# Reading a nanobody's interface with ribonuclease HI

An aspartate on a helix of ribonuclease HI from Enterococcaceae was the most distinctive residue of this site. The starting nanobody surrounded it with tyrosines, a lysine and hydrophobic side chains, while its third binding loop, CDR3, paired with a nearby strand of the target.

Target sequence: MLNVYTDGASAGNPGPSGLGLLITGENIHQQINLPLPDMDNHEAEWVAICYALHYLIKNNDTNQTIILHSDSKTAMQIIQQNQTKKPKFKPYLNFIQAHTDFFPLILFQWIPEKQNKGADSLAKQGLQQAKNCSNQEKLAKSIAFLHEA

Starting nanobody: EVQLVESGGGVVQPGGSLRLSCAASGFTISDNSMYWYRQAAGIERELIASINTEGSTYYVDSVKGRFTISRDNSENTMYLQMNSLRAEDTGLYYCAKKENIPLPEPGTFALSFYWGQGTLVTVSS

Structure prediction before any mutation:
């Protein structure tokens, strides 16, 4: 069983952004941060969830129980309803729909922000890396996975 | 209530063809993404093909170009046409649907698969 904590951080609407990913389990403790190109906080939250699924699939971690924790109530509700009227979120929902097909069992749990401090700290580290980088083309490489087959 | 019944498995020579069927009851097949999985001996189940509610399909690379997923909404049935069969295609073939299961914990839900019983495909000379 893996507990996966995701968070996004943004310094503006849009502005410099980052994601954080904390993975815990028996003999597993992984901490990941990435700088992101300019986006708003909602988009950063969505990208963090998408990246978590991509990371787990890439590392062949799909055949155990996954619990994905997020403090984004909006994202969790939209994933549960499996639909959104907001065009901005539809590409992220489509990515999640396609990538959850690789998990025999995946749980999604909304958690309050104060229970997500580990992923929040990692997302802020990614945000700081984005602030220190002046090249949006280089930052866009962090989200290239969203367009892979 | 919800049932998935696979059929059409059997013994076939390499290069041969089989058509698997998955008869669904208790839900409308066209309202759901539908999946074919296979399980070879000593290996975990693997996703091999899917079709979503919009008709978009996915195939794992090892079957792409040889297998075709389809459905007949009037018969509430999904199919897997398997051509150019190989020894490595031997296994138990399951149809599945994805379920969204609300859990007792607040703000918690599961995405899980409901499985049929499986139909055995043996490719041997």
């Amino acid at each position: 069983m893996l507990n996966v904590y995701t968070d996004g951080a943004s310094a503006g609407n849009p502005g410099p952004s980052g994601l954080g990913l904390l993975i815990t389990g028996e003999n597993i403790h992984q901490q990941i941060n990435l700088p992101l190109p300019d986006m708003d906080n909602h988009e950063a939250e969505w990208v963090a969830i998408c990246y978590a699924l991509h990371y787990l699939i890439k590392n062949n971690d799909t055949n155990q129980t996954i619990i994905l924790h997020s403090d984004s109530k909006t994202a969790m509700q939209i994933i549960q309803q499996n639909q959104t009227k907001k065009p901005k979120f539809k590409p992220y929902l489509n990515f999640i729909q396609a990538h959850t097909d690789f998990f025999p069992l995946i749980l999604f749990q909304w958690i309050p922000e104060k229970q997500n401090k580990g992923a929040d700290s990692l997302a802020k580290q990614g945000l700081q890396q984005a602030k220190n980088c002046s090249n949006q083309e280089k930052l866009a490489k962090s989200i290239a996975f969203l367009h892979e087959a | 209530e919800v049932q998935l019944v696979e059929s059409g498995g059997g013994v076939v020579q390499p290069g041969g063809s089989l058509r698997l069927s998955c008869a669904a009851s208790g839900f409308t097949i066209s309202d759901n993404s539908m999946y074919w999985y296979r399980q070879a001996a000593g290996i975990e189940r693997e996703l091999i093909a899917s079709i979503n509610t919009e008709g978009s399909t996915y195939y794992v690379d090892s079957v792409k170009g040889r297998f075709t997923i389809s459905r007949d909404n009037s018969e509430n049935t999904m199919y897997l046409q398997m051509n150019s069969l190989r020894a490595e295609d031997t296994g138990l073939y399951y149809c599945a649907k994805k379920e969204n299961i609300p859990l007792p914990e607040p703000g918690t839900f599961a995405l899980s698969f409901y499985w049929g019983q499986g139909t055995l495909v043996t490719v041997s000379s």

All structures and effects on binding described here came from computational prediction, not from laboratory measurement. Residues are numbered sequentially along each chain, without an antibody numbering scheme.

## The helix aspartate and the neighbouring strand

In round 1, with Lys98→Asp/Ala110→Ile, the interaction with the target was predicted to be greatly weakened. In CDR3, Lys98 had formed a salt bridge with the target's Asp101 and a hydrogen bond with its Thr100, while Ala110 had rested against target Leu107. The variant could not be placed reliably, so its contacts were unknown. Putting a negative charge beside an aspartate was a plausible cause, although the bulkier isoleucine may have contributed.

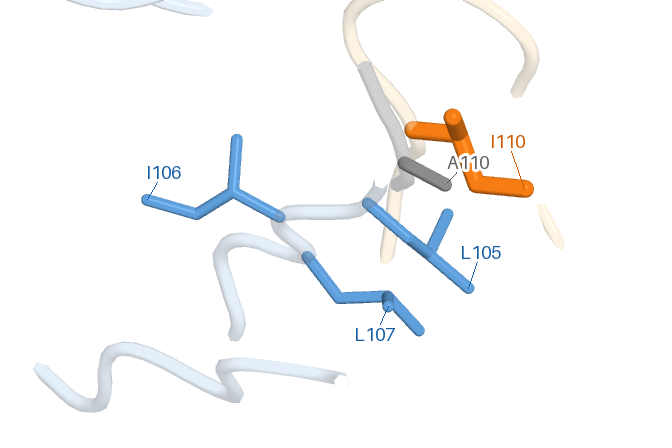
Ala110→Ile beside target Leu105, Ile106 and Leu107, with the old side chain in gray, the new one in orange and target residues in blue. Each close-up shows one of several predicted models, with close polar atoms joined by dashes; the text goes by what most predictions agree on, which may be fewer bonds.

Round 2 tried Ser112→Arg/Phe113→Tyr on the starting design, and the computed verdict was strongly destabilizing for binding. In CDR3, Ser112 had only grazed target Pro104 and Leu105, whereas Phe113 had lain against target Asp101 and Pro104. No dependable complex emerged. A long, charged arginine may have suited that nonpolar patch poorly, or the tyrosine hydroxyl may have been hard to accommodate.

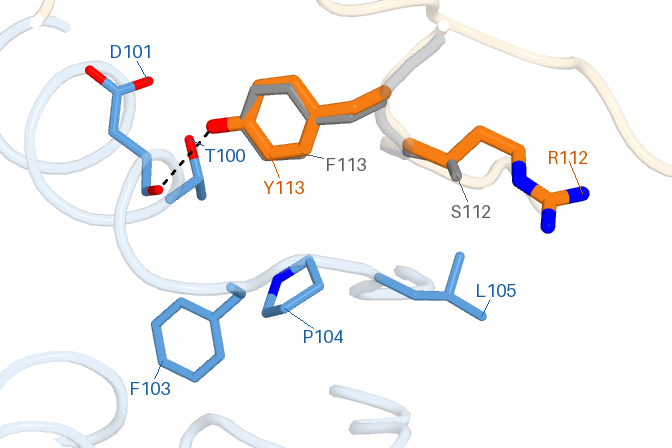
Ser112→Arg/Phe113→Tyr near target Asp101, Pro104 and Leu105.

The Ala110→Met/Leu111→Ile variant of round 3 was, by prediction, probably a far better binder, and it became the best design so far. The binder's Met110 kept alanine's contact with target Leu107 and also reached Leu105. Its Ile111 retained the backbone hydrogen bond to target Ile106 and the packing against Thr100 and Phe108, but no longer packed against Ile106.

Elsewhere, the binder's Asn100 and Ser112 gained hydrogen bonds to the backbones of target Ile79 and Pro104, respectively, and its Thr108 lost the bond to target Gln109. Alternate side chains on a strand point the same way, so a flexible methionine can cover both leucines. That was a reasonable explanation for the gain, though neither mutation was tested alone.

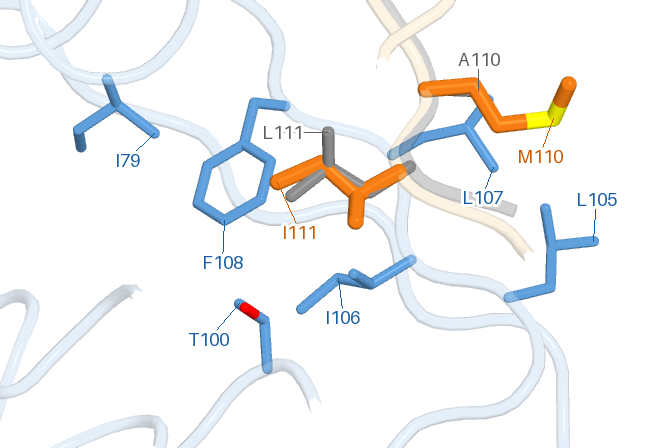
Ala110→Met/Leu111→Ile against target Thr100, Leu105, Ile106, Leu107 and Phe108.

## CDR1, CDR2 and the paired strand

Given Tyr58→Ile/Ile111→Val, the round 4 variant was expected to fall far short of the best design so far. Tyr58 in CDR2 had leaned on target Phe102, and the binder's Ile111 had sat against target Thr100 and Phe108. Both replacements were smaller and might have left hydrophobic surface uncovered, but the modelled arrangement was too uncertain to show this.

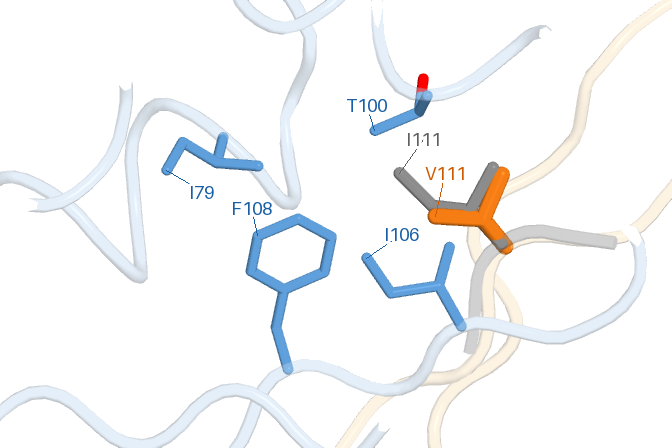
Ile111→Val among target Ile79, Thr100, Ile106 and Phe108.

Introduced in round 5, Ser50→Trp/Thr108→Ile was a large predicted setback for binding. Ser50 in CDR2 had been at the fringe of target Asp101, and Thr108 in CDR3 had only brushed target Phe108 and Gln109. The variant had no trustworthy position on the target. Tryptophan may have crowded the residues around the aspartate, since a lightly engaged position does not always have room to spare.

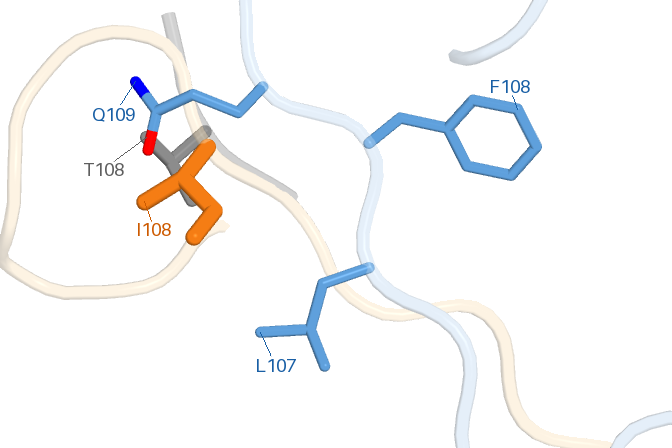
Thr108→Ile beside target Leu107, Phe108 and Gln109.

In the Ser50→Tyr/Tyr58→Ser variant of round 6, the modelled interaction was much weaker. These CDR2 mutations put a ring where a small serine had approached target Asp101 and removed the ring that had met target Phe102. New contacts could not be assigned with confidence. Crowding, lost aromatic packing or both could have been responsible.

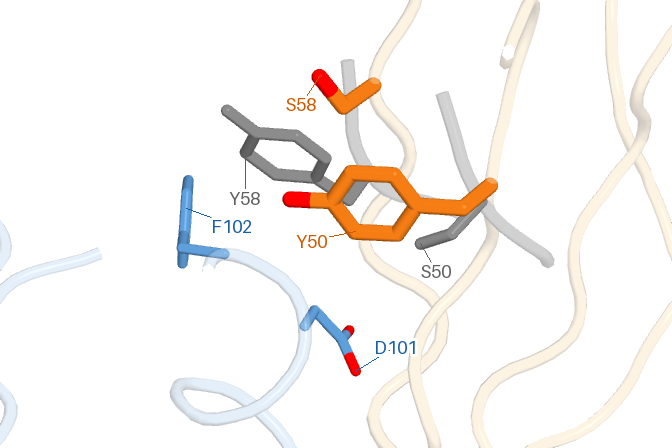
Ser50→Tyr/Tyr58→Ser near target Asp101 and Phe102.

Round 7 brought Tyr35→Asn/Ile111→Trp, with a predicted verdict of strongly destabilizing for binding. In CDR1, Asn35 still touched target Asp101 but lacked the tyrosine's hydrogen bond, although the binder's Ser50 now made one to that aspartate. In CDR3, Trp111 kept the earlier contacts and spread onto target Ile79, Asn82 and Gln97, while the binder's Asn100 lost its bond to the Ile79 backbone. The wider contact did not rescue the pair, perhaps because the tyrosine's bond mattered more or because the indole displaced the loop.

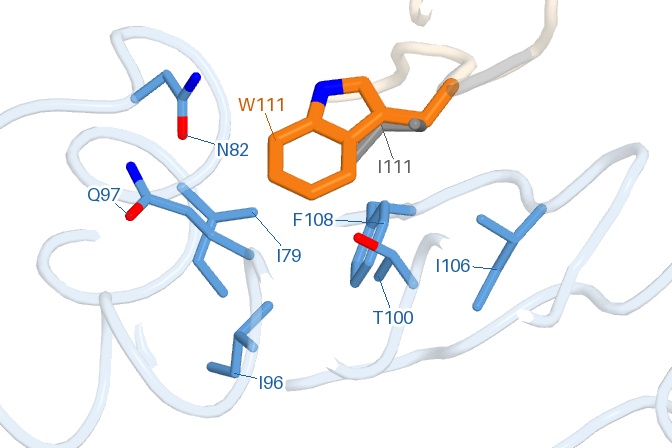
Ile111→Trp among target Ile79, Asn82, Gln97, Thr100 and Phe108.

## Along the target strand

The round 8 variant, Leu103→Ile/Ser112→Thr, was computed to be probably a better binder, and both mutations were carried forward with Met110 and Ile111. The binder's Thr112 preserved serine's hydrogen bond to the backbone of target Pro104 and added packing against Leu105. Its Ile103, also in CDR3, made no consistent contact, whereas leucine had met target Leu107.

The binder's Lys98 also packed against target Thr100, its Thr108 regained the bond to target Gln109, and its Asn100 lost the bond to target Ile79. Threonine offers a hydroxyl and a methyl group together, which plausibly suited a backbone partner next to a leucine, but its contribution was not isolated.

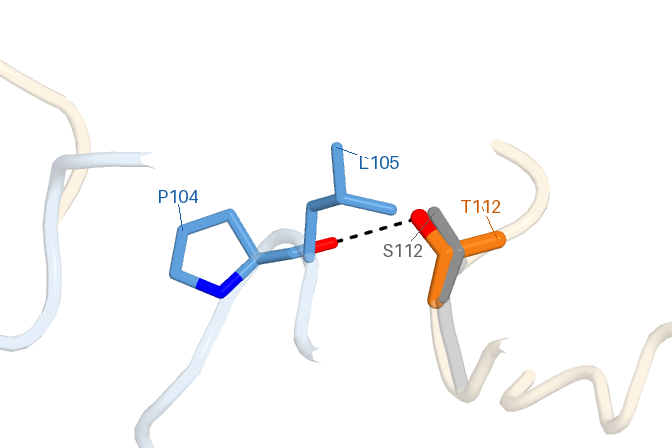
Ser112→Thr beside target Pro104 and Leu105.

Given Tyr58→Trp/Thr108→Val, the round 9 variant was expected to roughly equal the best design so far, and it was not kept. The binder's Trp58 lay against target Phe102 as tyrosine had, and its Val108 traded a hydrogen bond with target Gln109 for packing. The bond from binder Asn100 to the target's Ile79 backbone returned. Exchanging one aromatic for another, and threonine for a residue of similar shape, appeared tolerable, although opposing effects could have cancelled.

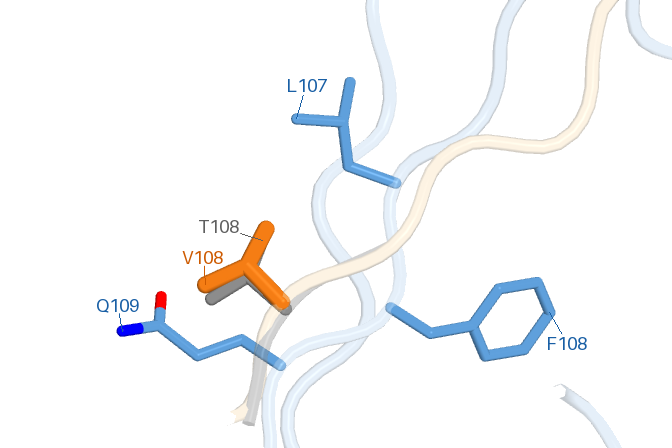
Thr108→Val alongside target Leu107, Phe108 and Gln109.

## CDR3 between the strand and the helices

Introduced in round 10, Pro102→Asn/Phe109→Gly was a major setback for predicted binding. Binder position 102 made only glancing contact with target Gln80 in either form. The binder's Gly109 kept the backbone bond to target Phe108 but lost all of phenylalanine's packing against Ile79, Gln80 and Phe108. Also gone were the hydrogen bonds from binder Asn100 and Thr108, and the contact of binder Thr112 with target Leu105. Besides removing hydrophobic bulk, the pair may have loosened the loop, because proline restrains a backbone and glycine frees it.

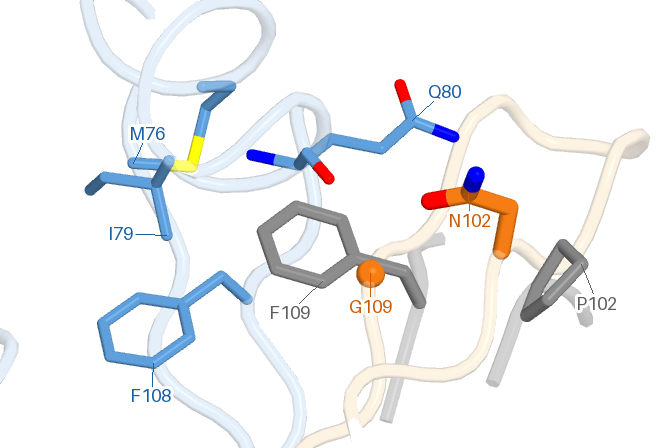
Pro102→Asn/Phe109→Gly near target Met76, Ile79, Gln80 and Phe108.

In round 11's Asn100→Phe/Phe113→Tyr variant, the computed interaction was sharply weakened. The binder's Phe100 touched target Asn82 but could not reproduce asparagine's hydrogen bond to the Gln80 backbone. Its Tyr113 stayed against target Pro104 and exchanged packing with Asp101 for a bond to that residue's backbone. Together with round 2, this cast suspicion on the added hydroxyl, which must shed water to enter an interface, but each result involved another mutation.

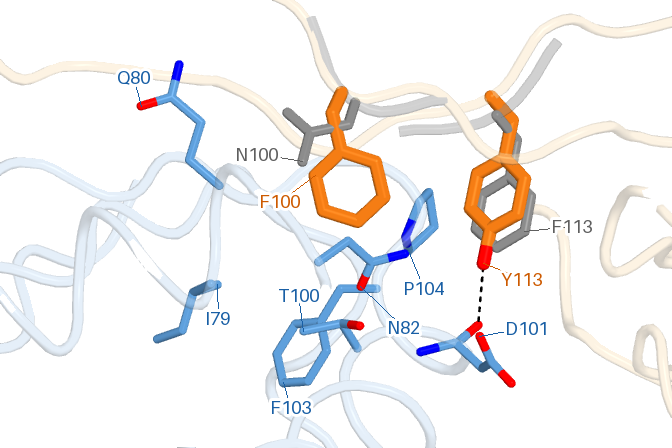
Asn100→Phe/Phe113→Tyr with target Gln80, Asn82, Asp101 and Pro104.

For Phe109→Ser/Phe113→Val, in round 12, the modelled verdict was heavily destabilizing for binding. The binder's Phe109 had covered target Ile79, Gln80 and Phe108, and its Phe113 had covered target Asp101 and Pro104. No convincing binding mode remained. Shrinking both side chains probably took too much nonpolar surface from either end of the paired segment.

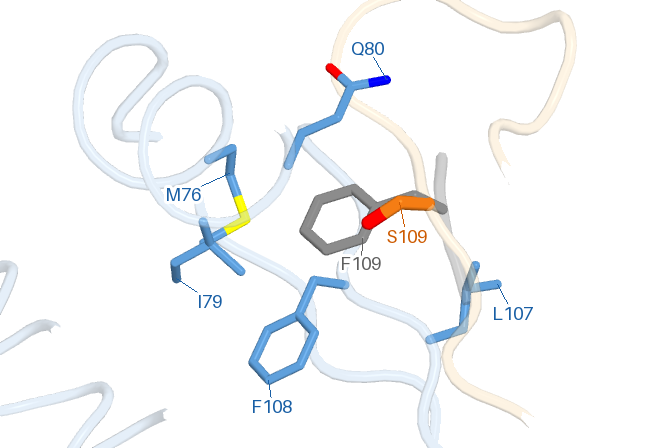
Phe109→Ser facing target Met76, Ile79, Gln80 and Phe108.

Round 13's Asn100→Ser/Thr112→Trp was predicted to give what was probably a far worse binder. The original binder residues had hydrogen-bonded to the target backbone at Gln80 and Pro104, respectively, and the threonine had also touched Leu105. Serine may have been too short to reach, and tryptophan lacked threonine's hydroxyl and compact shape. The structure was too uncertain to check either idea.

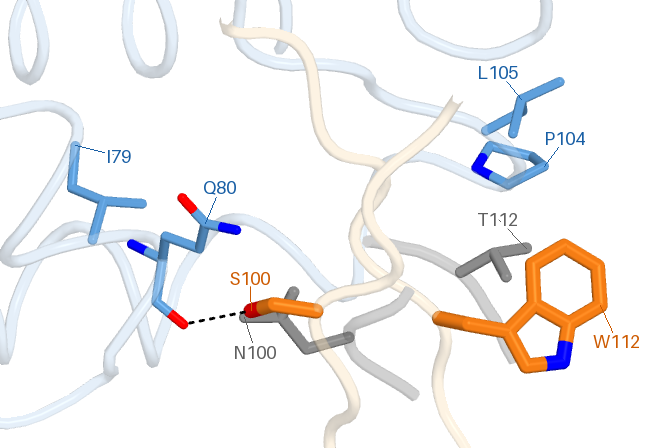
Asn100→Ser/Thr112→Trp near target Ile79, Gln80, Pro104 and Leu105.

Given Ile111→Trp/Thr112→Ile, the round 14 variant was expected to bind far less well than the best design so far. It had no reliable placement from which to read contacts. Isoleucine at binder position 112 could not supply a side-chain hydrogen bond to target Pro104, and tryptophan may have been too bulky beside target Thr100 and Phe108. The latter reading also fitted round 7.

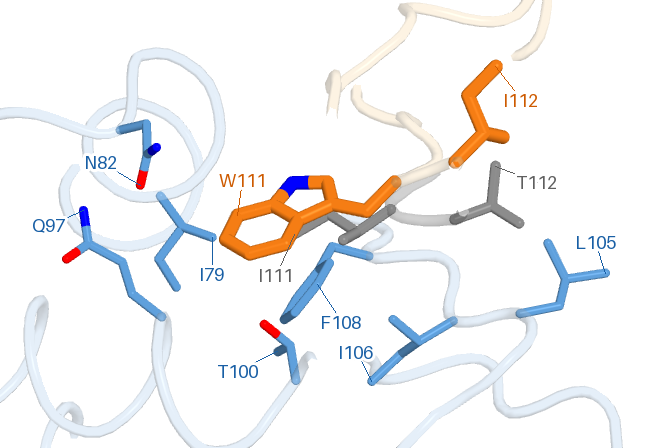
Ile111→Trp/Thr112→Ile among target Thr100, Leu105, Ile106 and Phe108.

Introduced in round 15, Ile103→Leu/Phe109→Leu was a predicted improvement for binding, and it was kept. The binder's Leu109 retained packing against target Ile79 and Gln80 and the backbone bond to Phe108, while giving up packing against Phe108. The restored Leu103 used its backbone to hydrogen-bond with target Gln80, as did binder Glu105 and Gly107, and the backbone of framework Arg45 bonded to target Asn63.

In exchange, the binder lost the bond from Asn100 to target Gln80, the bond from Thr108 to target Gln109, and the contact of Met110 with target Leu107. A smaller but still hydrophobic residue at 109 may have let the loop settle around Gln80, though the gain belonged to the pair.

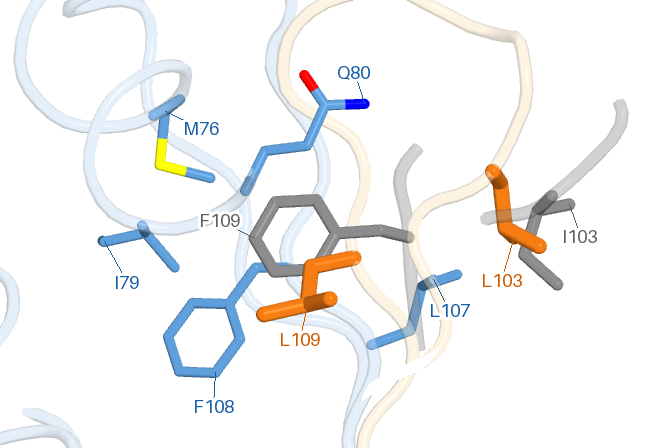
Ile103→Leu/Phe109→Leu beside target Ile79, Gln80, Leu107 and Phe108.

## The whole interface

The round 15 design was the best overall, with a confidently modelled interface and far better predicted binding than the start. It differed from the starting nanobody by Phe109→Leu/Ala110→Met/Leu111→Ile/Ser112→Thr.

Final nanobody: EVQLVESGGGVVQPGGSLRLSCAASGFTISDNSMYWYRQAAGIERELIASINTEGSTYYVDSVKGRFTISRDNSENTMYLQMNSLRAEDTGLYYCAKKENIPLPEPGTLMITFYWGQGTLVTVSS

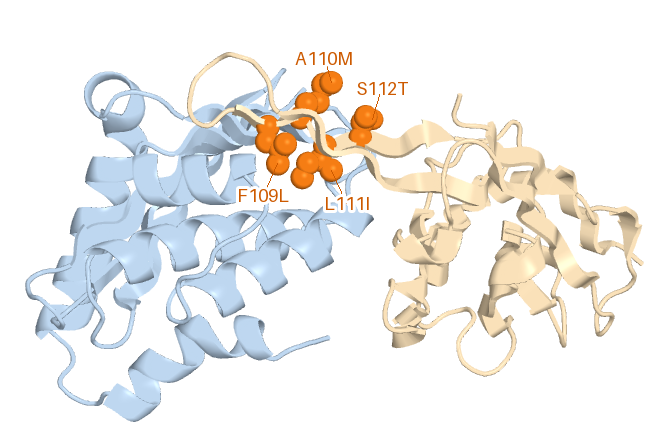
The whole final complex, with the target in pale blue, the binder in pale orange and side chains that differ from the start as orange spheres.

The predictions favored a binder that met target Asp101 with a positive Lys98 and hydrogen-bonding Tyr35 and Tyr37, flanked by hydrophobic Leu47 and Phe113. An aromatic residue at binder position 58 suited target Phe102. In CDR3, the backbones of residues 107, 109 and 111 paired with target Trp110, Phe108 and Ile106, while the backbone of the preceding loop engaged target Gln80.

Along that binder segment, the favored side chains were a medium-sized hydrophobe such as leucine at 109, a flexible methionine at 110, isoleucine at 111 and a small hydroxyl-bearing threonine at 112. Because the mutations came in pairs, warnings about single positions remained tentative. The predictions disfavored variants with a negative charge at binder position 98, large rings at 50 or 111, glycine or serine at 109, or a nonaromatic residue at 58. They also went against variants that lost the hydroxyl at 112 or replaced the binder's Tyr35, Asn100 or Phe113.